Engineer: The target is a YCII-related domain-containing protein from Coemansia, possibly just one domain of it, with this sequence: MSAEAASPPSSAADDVPKKTFVVIVSDFKDAEALNRRLSVRQMHLAEATNRRKKGSLVSGGAILDSHDDGKMVGSALVMRADSKEQIIEMLMSDPYTMGKAWDLDTVQIYPYVEADF

The starting binder is an antibody Fv: VH: DVQLQESGPSLVKPSQTLSLTCSVTGDSINSPMYSWIRKFPGNRLEYMGYVSINGSPSYNPSLKSRISITRDTSKNQYYLDLNSVTTEDTATYYCANGALGYWGQGTLVTVSA VL: DIVLTQSPATLSVTPGNSVSLSCRASQSRRYDLHWYQQKSHESPRLLIKAGTVRDSGIPSRFSGSGSGTDFTLSINSVETEDFGMYFCQQDEGWIATFGGGTKLEIK

Predicted starting complex, target first:
């Protein structure tokens, strides 16, 4: 099951379906940024696995500067949360932010709907 | 549930090396990095540098290679060495995690003859 | 180089009144603007992340707003435990940089 189908709403407001977002973030541009990213990548993947299990991460991957032996320069994610503020909080607690790989000033967060096909 | 505690001398003479230890405890002791920050008299804060979980450090250029940040994973300790201190290095020194959300209590270091 | 300018340097207030503290960045910031409180003899405490997001456990009387170059920390109905220093923070590259602070003191 690659995407969560829309759940029927419950009868109460406290069971509102989560919202889906596309998130794009660049790494810092200094010469050490890739080394910092690589140093915490295992921690990041562990957190990503936990978020996928909880349903707050749908998919994710590294943005490359080239398809030909390209270096990782950022991340693209599809995430679920109740609000954009919760997305920001998840990004700020991520090992890539805490390890100074992601430059959060570059982050773009878009409301998103998955196509059903 | 990470706790950080700075320790070291409170008085250092000019031209000596200031050496501090950050001891980390709690369930989440394997943070991506740990940082050192100092606060001067007059409330100016300066980020000094970090050491990453893999042991790689980086330093604020303002410290002109006087600084070394290292770790001992067996002790969950992180170290700051600042060489050739002057009275202008008098400050309260803090360790913190990489996101600066968890800080130690701070330790005042006075550089005086 | 990005400079954070906080104003006023000192703000006197009677408990129960509301205040706003200003942080101006010399270049536009999106999410890389954070607020800290530091009371006498304590370490800095993270209050507001990314301009608007309260850190866990921060009372709702604290709020952050603003965008671009102008950011505001608001404290609705100041309490006696709120007196102390307030700093804004952003990153120049990977290096955290801080404003000069605003001292909040009892009137």
């Amino acid at each position: 099951m690659s995407a969560e189908a829309a759940s029927p709403p419950s009868s109460a407001a406290d069971d509102v379906p989560k919202k889906t977002f596309v998130v794009i973030v660049s790494d810092f541009k200094d010469a050490e940024a890739l080394n910092r990213r690589l140093s915490v990548r295992q921690m990041h993947l562990a957190e990503a696995t936990n978020r996928r299990k909880k349903g707050s991460l749908v998919s994710g991957g590294a943005i490359l500067d080239s398809h030909d032996d390209g270096k990782m320069v950022g991340s693209a994610l599809v995430m679920r949360a109740d609000s954009k503020e919760q997305i920001i909080e998840m990004l700020m607690s991520d090992p890539y932010t805490m390890g100074k790989a992601w430059d959060l000033d570059t982050v773009q967060i878009y409301p998103y709907v998955e196509a059903d096909f | 549930d990470v706790q950080l505690q700075e320790s070291g001398p409170s008085l250092v003479k000019p031209s000596q090396t200031l050496s501090l230890t950050c001891s980390v405890t709690g369930d989440s002791i394997n943070s991506p990095m740990y940082s050192w920050i100092r606060k001067f008299p007059g409330n100016r804060l300066e980020y000094m540098g970090y050491v990453s979980i893999n042991g790689s450090p980086s330093y604020n250029p303002s410290l002109k290679s006087r600084i070394s940040i290292t770790r001992d994973t067996s002790k969950n300790q992180y170290y700051l060495d600042l060489n050739s201190v002057t009275t202008e290095d008098t400050a309260t020194y803090y360790c913190a995690n990489g996101a600066l959300g968890y800080w130690g209590q701070g330790t005042l270091v006075t550089v005086s003859a | 180089d990005i400079v954070l300018t906080q104003s006023p340097a000192t703000l006197s207030v009677t408990p129960g009144n509301s205040v706003s503290l200003s942080c101006r960045a010399s270049q536009s910031r999106r999410y890389d603007l954070h607020w800290y409180q530091q009371k006498s003899h304590e370490s800095p405490r993270l209050l507001i992340k990314a301009g608007t997001v309260r850190d866990s456990g921060i009372p709702s009387r604290f709020s952050g707003s603003g965008s671009g170059t102008d950011f505001t920390l608001s404290i609705n109905s100041v309490e006696t435990e709120d007196f102390g220093m307030y700093f804004c923070q952003q990153d120049e590259g990977w290096i955290a940089t801080f404003g000069g602070g605003t001292k909040l003191e009892i009137k």

How does it sit on the target?

Analyst: All structures and binding changes here are computed predictions, not laboratory measurements. H: and L: mark the binder's heavy and light chains, and target residues have no prefix. Numbering runs sequentially along each chain, without an antibody scheme.

In CDR-L1, L:R29 through L:D32 gather around D105. L:W94 in CDR-L3 lies against D30, R36 and K100. In CDR-H1, H:P32 nestles among V40, M43, P95 and M98, with H:M33 on G99 and K100. CDR-H2 meets the helix bearing R36, S39 and M43.

Engineer: The first round is L:D32N/L:G93A. L:D32 makes a backbone hydrogen bond to D105 but brings like charges together, and L:G93 only grazes F28. Does the pair strengthen predicted binding?

Analyst: Yes, it strengthens predicted binding, and this becomes the parent sequence, the base for further substitutions. L:N32 keeps the backbone bond and adds hydrogen bonds to D103 and D105, while L:A93 rests against F28. Relief of repulsion and better packing are both plausible, but their contributions cannot be separated.

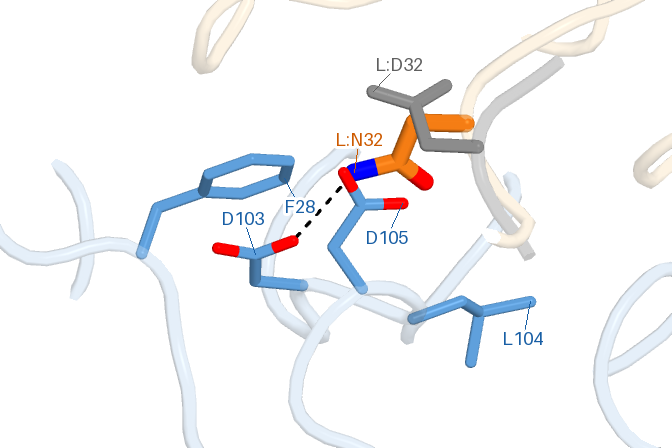
L:D32N, with the old side chain gray, the new one orange, and target residues F28, D103, L104 and D105 blue. Dashes in these pictures mark polar contacts in a single prediction; the discussion ignores those that don't recur across predictions.

Engineer: H:N54 in CDR-H2 lies against S39. Would you expect H:N54D to loosen the binder's hold?

Analyst: Yes, the predicted hold loosens greatly. The aspartate still meets S39 and H:M33 gains M98, but H:P32 loses G99, L:A50 loses M92, and L:N32 loses its side-chain bond to D105. Since the shape hardly changes, the likely cost is placing a negative charge where it has no compensating partner.

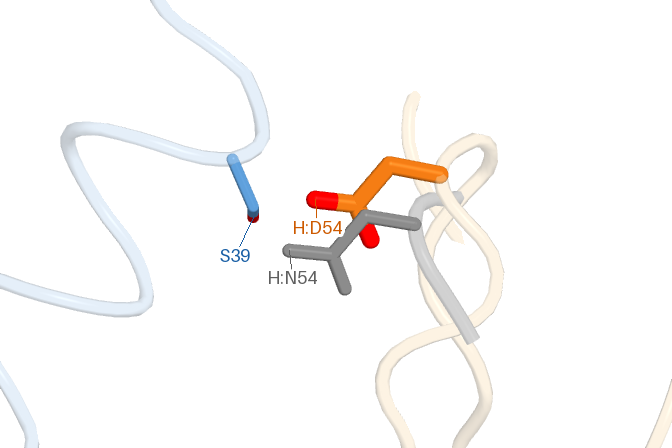
H:N54D beside target residue S39.

Engineer: L:N32 hydrogen-bonds to both D103 and D105. What is the expected affinity change for L:N32T?

Analyst: A decrease is expected. Threonine still bonds to D105 and touches L104, but the D103 bond goes, as does the bond from L:R30 to the D105 backbone. The shorter, branched side chain probably cannot bridge the aspartates as asparagine does.

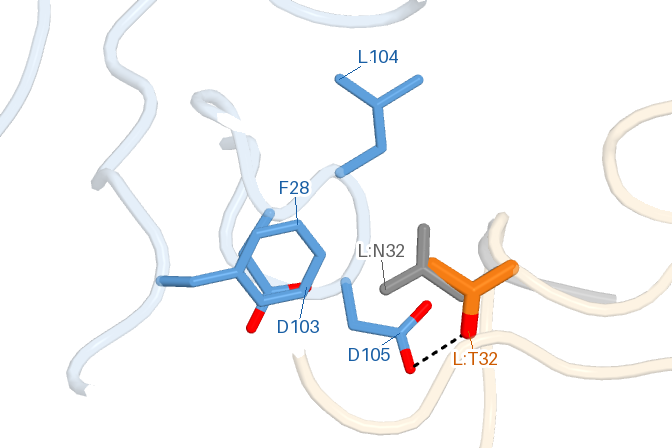
L:N32T with target residues F28, D103, L104 and D105.

Engineer: In the parent sequence, H:I53 only brushes S39, V40 and M43, while H:N54 rests on S39. Is H:I53D/H:N54L likely to harm binding?

Analyst: Yes, it is predicted to be harmful. H:D53 just skims S39, H:L54 keeps the S39 contact, and H:P32 loses P95. Aspartate may be a poor neighbor for the nonpolar V40 and M43, though either substitution could be responsible.

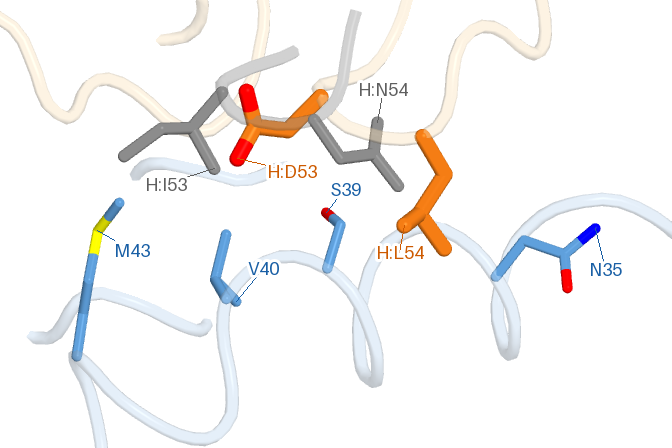
H:I53D/H:N54L near target residues N35, S39, V40 and M43.

Engineer: L:A93 sits against F28. Is L:A93L neutral as far as predicted binding goes?

Analyst: No, it is predicted to be detrimental. Leucine still meets F28, but L:W94 loses K100 and H:Y50 loses R36. L:R30 also gives up its bond to the D105 backbone and approaches the like-charged K84. The extra bulk seems to push neighboring contacts out of place.

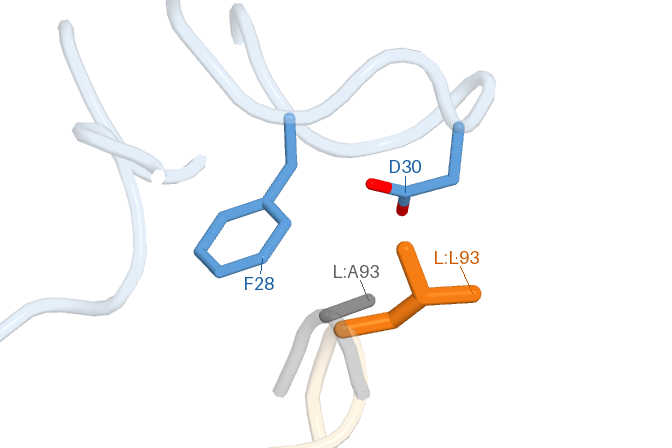
L:A93L beside target residues F28 and D30.

Engineer: Back to H:I53 and its glancing contact with S39, V40 and M43. Does H:I53L strengthen modelled binding?

Analyst: No, modelled binding stays about the same, so the parent sequence keeps isoleucine. Leucine settles against M43 with no changes elsewhere. These similarly sized hydrophobic residues appear interchangeable here.

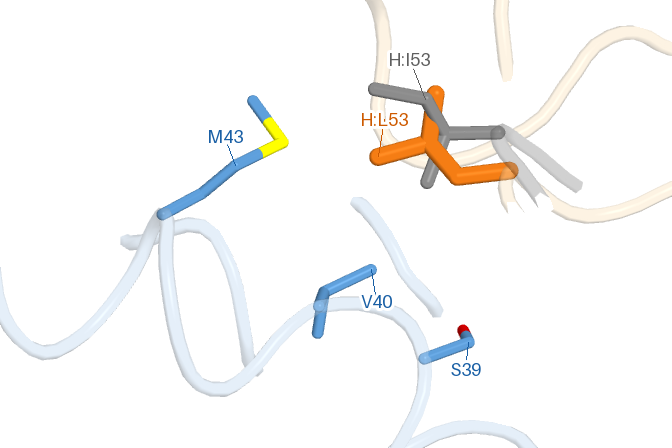
H:I53L with target residues S39, V40 and M43.

Engineer: H:M33 lies across G99 and K100, and L:N32 bridges D103 and D105. Would you expect H:M33F/L:N32Q to loosen the hold?

Analyst: Yes, the computed hold is far looser. H:F33 keeps the methionine's contacts and adds M98. L:Q32 retains the D103 bond and the backbone bond to D105, but loses the side-chain bond to D105, and L:H34 comes away from M92. Glutamine may be too long for the bridge, or the ring too rigid for its site; this round cannot distinguish them.

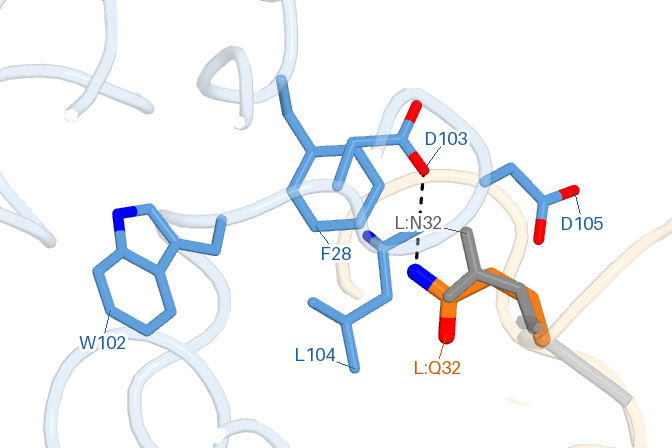
L:N32Q among target residues F28, W102, D103, L104 and D105.

Engineer: H:N30 in CDR-H1 hardly reaches M43. What affinity change is expected for H:N30T?

Analyst: None to speak of is predicted, and the substitution is not kept. Threonine makes fuller contact with M43, but as with H:I53L, a little more packing there seems to add little.

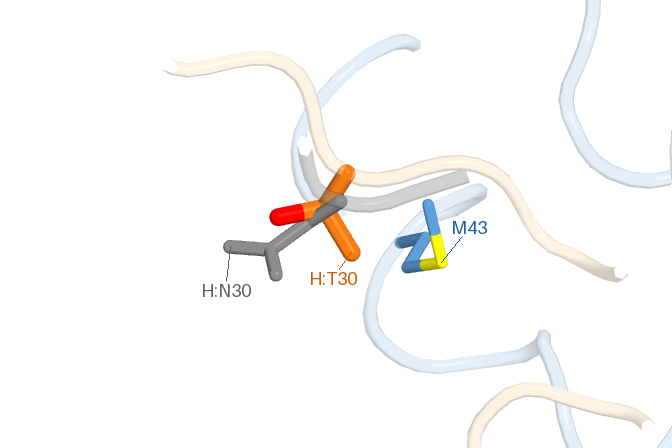
H:N30T beside target residue M43.

Engineer: L:R29 forms a salt bridge with D105. Is L:R29H likely to be harmful?

Analyst: Yes, the prediction is that it is very harmful. The variant cannot be placed on the target reliably, so its contacts are unknown. Histidine is shorter and mostly uncharged at neutral pH, which makes loss of the salt bridge a reasonable guess.

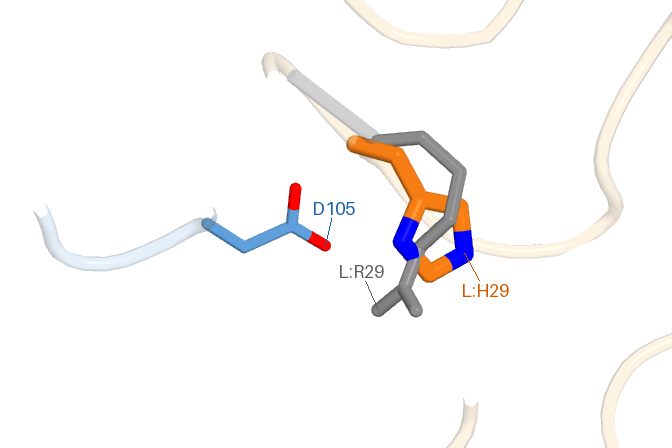
L:R29H with target residue D105.

Engineer: Its neighbor L:R30 lies against D105, bonds to it through its own backbone, and hydrogen-bonds to the target backbone at D105 and V107. Is L:R30D a neutral change?

Analyst: No, it is detrimental to computed binding. Of those contacts, only the bond from its own backbone survives. L:N32 also loses its side-chain bond to D105, and L:W94 loses K100. Aspartate cannot donate hydrogen bonds as arginine does, and its charge probably suits this acidic patch poorly.

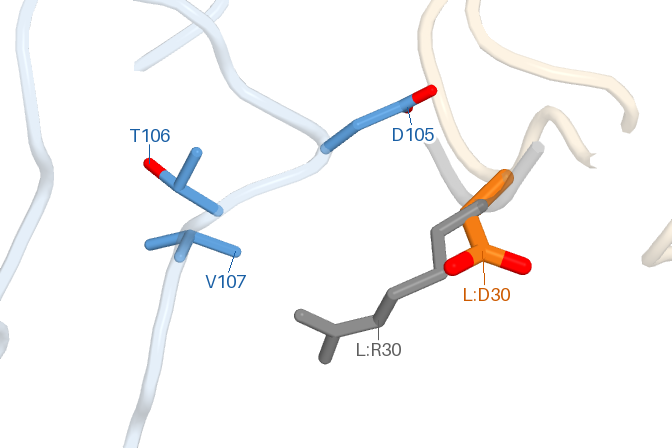
L:R30D near target residues D105, T106 and V107.

Engineer: This round changes H:M33 alone, where it covers G99 and K100. Does H:M33Y strengthen predicted binding?

Analyst: No, predicted binding gets weaker. Tyrosine keeps those contacts and adds M98, but H:P32 loses P95 and H:N54 loses S39. A stiff ring may gain its contact at the expense of its neighbors, where flexible methionine can adapt.

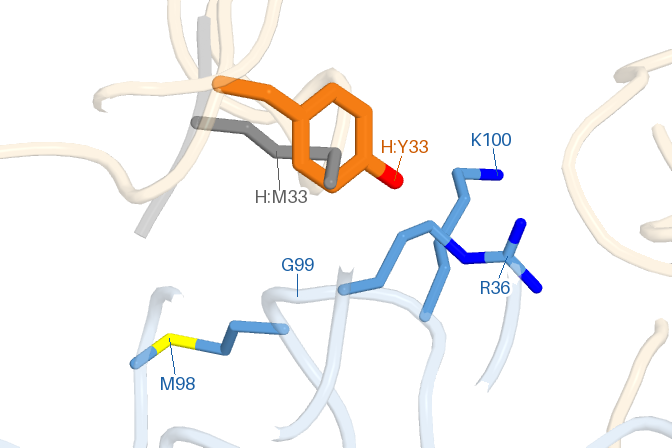
H:M33Y with target residues R36, M98, G99 and K100.

Engineer: With H:M33 on G99 and K100, and L:H34 against M92, would you expect H:M33Q/L:H34G to loosen the hold?

Analyst: Yes, the modelled hold loosens sharply. No dependable arrangement of the complex emerges, so contacts cannot explain it. Glutamine makes a nonpolar position polar, while glycine removes a side chain and frees the backbone. Either might unsettle the site.

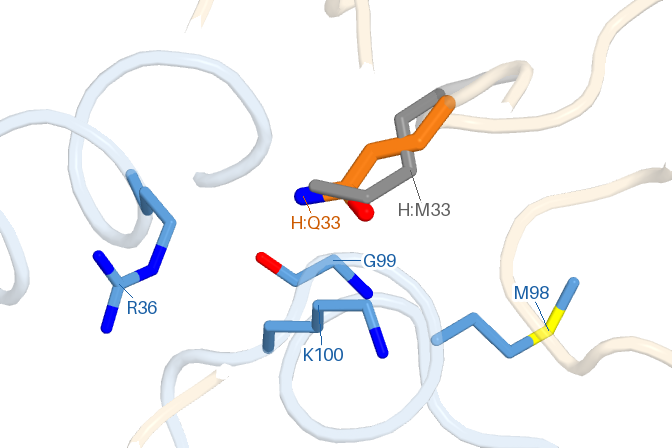
H:M33Q with target residues R36, M98, G99 and K100.

Engineer: H:M33Y/L:A93I replaces that same methionine on G99 and K100, along with the alanine on F28. What is the expected affinity change?

Analyst: A large predicted decrease. H:Y33 touches only G99, while L:I93 reaches F28 and D30. L:W94 loses R36 and K100, and H:Y50 loses R36 too. This resembles the disturbance with L:A93L, suggesting crowding again, although the tyrosine is also unfavorable by itself.

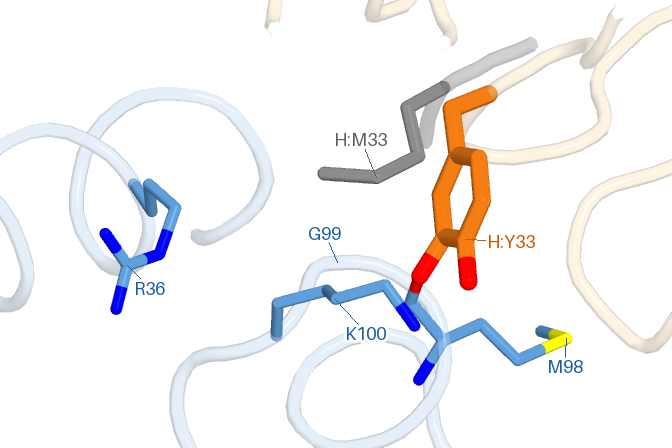
H:M33Y in the paired variant, near target residues R36, M98, G99 and K100.

Engineer: L:L33 in CDR-L1 has no consistent contact with the target. Is L:L33F neutral for binding?

Analyst: No, it is predicted to be beneficial, and it joins the parent sequence. Phenylalanine makes no lasting target contact either, and L:H34 loses M92, so the contacts do not explain the gain. The ring might improve packing within the antibody and support the loop facing D105, but that is conjecture.

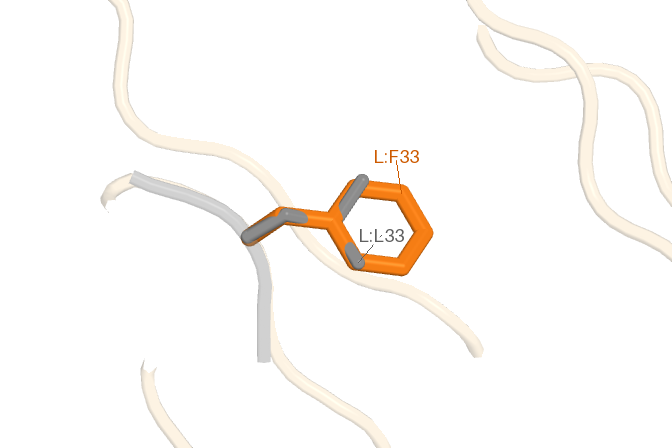
L:L33F, with no target residue close enough to be drawn.

Engineer: L:Y31 lies against I88, L104 and V107, with a backbone bond to D105. Does L:Y31R strengthen predicted binding?

Analyst: No, predicted binding gets much weaker. Arginine retains I88, L104 and the backbone bond, and L:V53 gains I88, but position L:31 no longer touches V107. This hydrophobic patch probably prefers a broad aromatic ring to a flexible, charged chain, especially with K84 nearby.

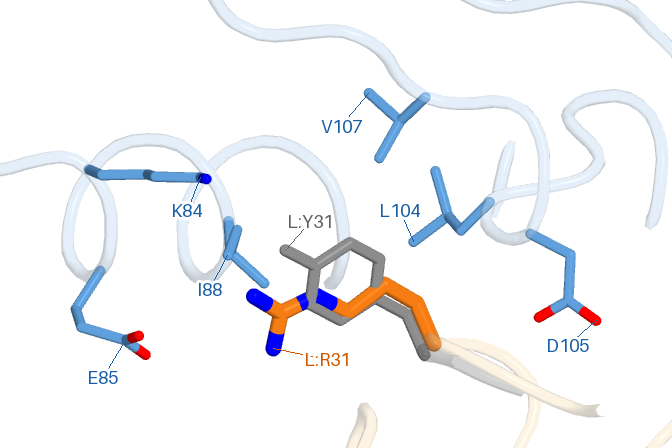
L:Y31R among target residues K84, E85, I88, L104, D105 and V107.

Engineer: Which design comes out best overall?

Analyst: The one carrying L:D32N/L:L33F/L:G93A, with the heavy chain unchanged. Its predicted binding is far better than that of the starting design, and its interface is modelled with confidence.

Its sequence is: VH: DVQLQESGPSLVKPSQTLSLTCSVTGDSINSPMYSWIRKFPGNRLEYMGYVSINGSPSYNPSLKSRISITRDTSKNQYYLDLNSVTTEDTATYYCANGALGYWGQGTLVTVSA VL: DIVLTQSPATLSVTPGNSVSLSCRASQSRRYNFHWYQQKSHESPRLLIKAGTVRDSGIPSRFSGSGSGTDFTLSINSVETEDFGMYFCQQDEAWIATFGGGTKLEIK

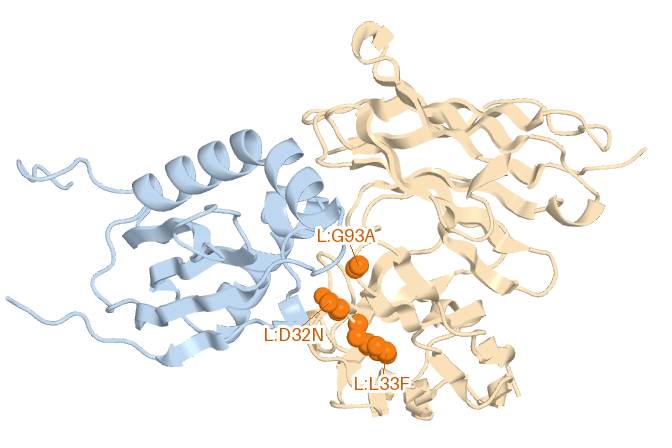
The whole final complex, with the target pale blue, the binder pale orange, and the side chains of L:D32N/L:L33F/L:G93A as orange spheres.

Engineer: So what does this target want from a binder?

Analyst: Around D103 and D105, the predictions favor positive charge and hydrogen-bond donors: L:R29 for the salt bridge, L:R30 for the target backbone, and L:N32 to span the aspartates. They favor aromatic L:Y31 against I88, L104 and V107, and phenylalanine at L:33, whose benefit appears indirect.

Beside F28, small L:A93 is preferred to leucine, apparently leaving L:W94 and H:Y50 room to meet the R36 and K100 region, where L:D91 also forms a salt bridge with K100. On the heavy chain, H:P32 occupies the patch around V40, M43 and P95, flexible H:M33 suits G99 and K100, and neutral H:N54 suits S39. Conservative substitutions at H:30 and H:53 make little difference.

The predictions argue against aspartate at L:30 or H:54, histidine at L:29, arginine at L:31, bulk at L:93 and tyrosine at H:33. They favor preserving the surrounding network over adding a contact that displaces it.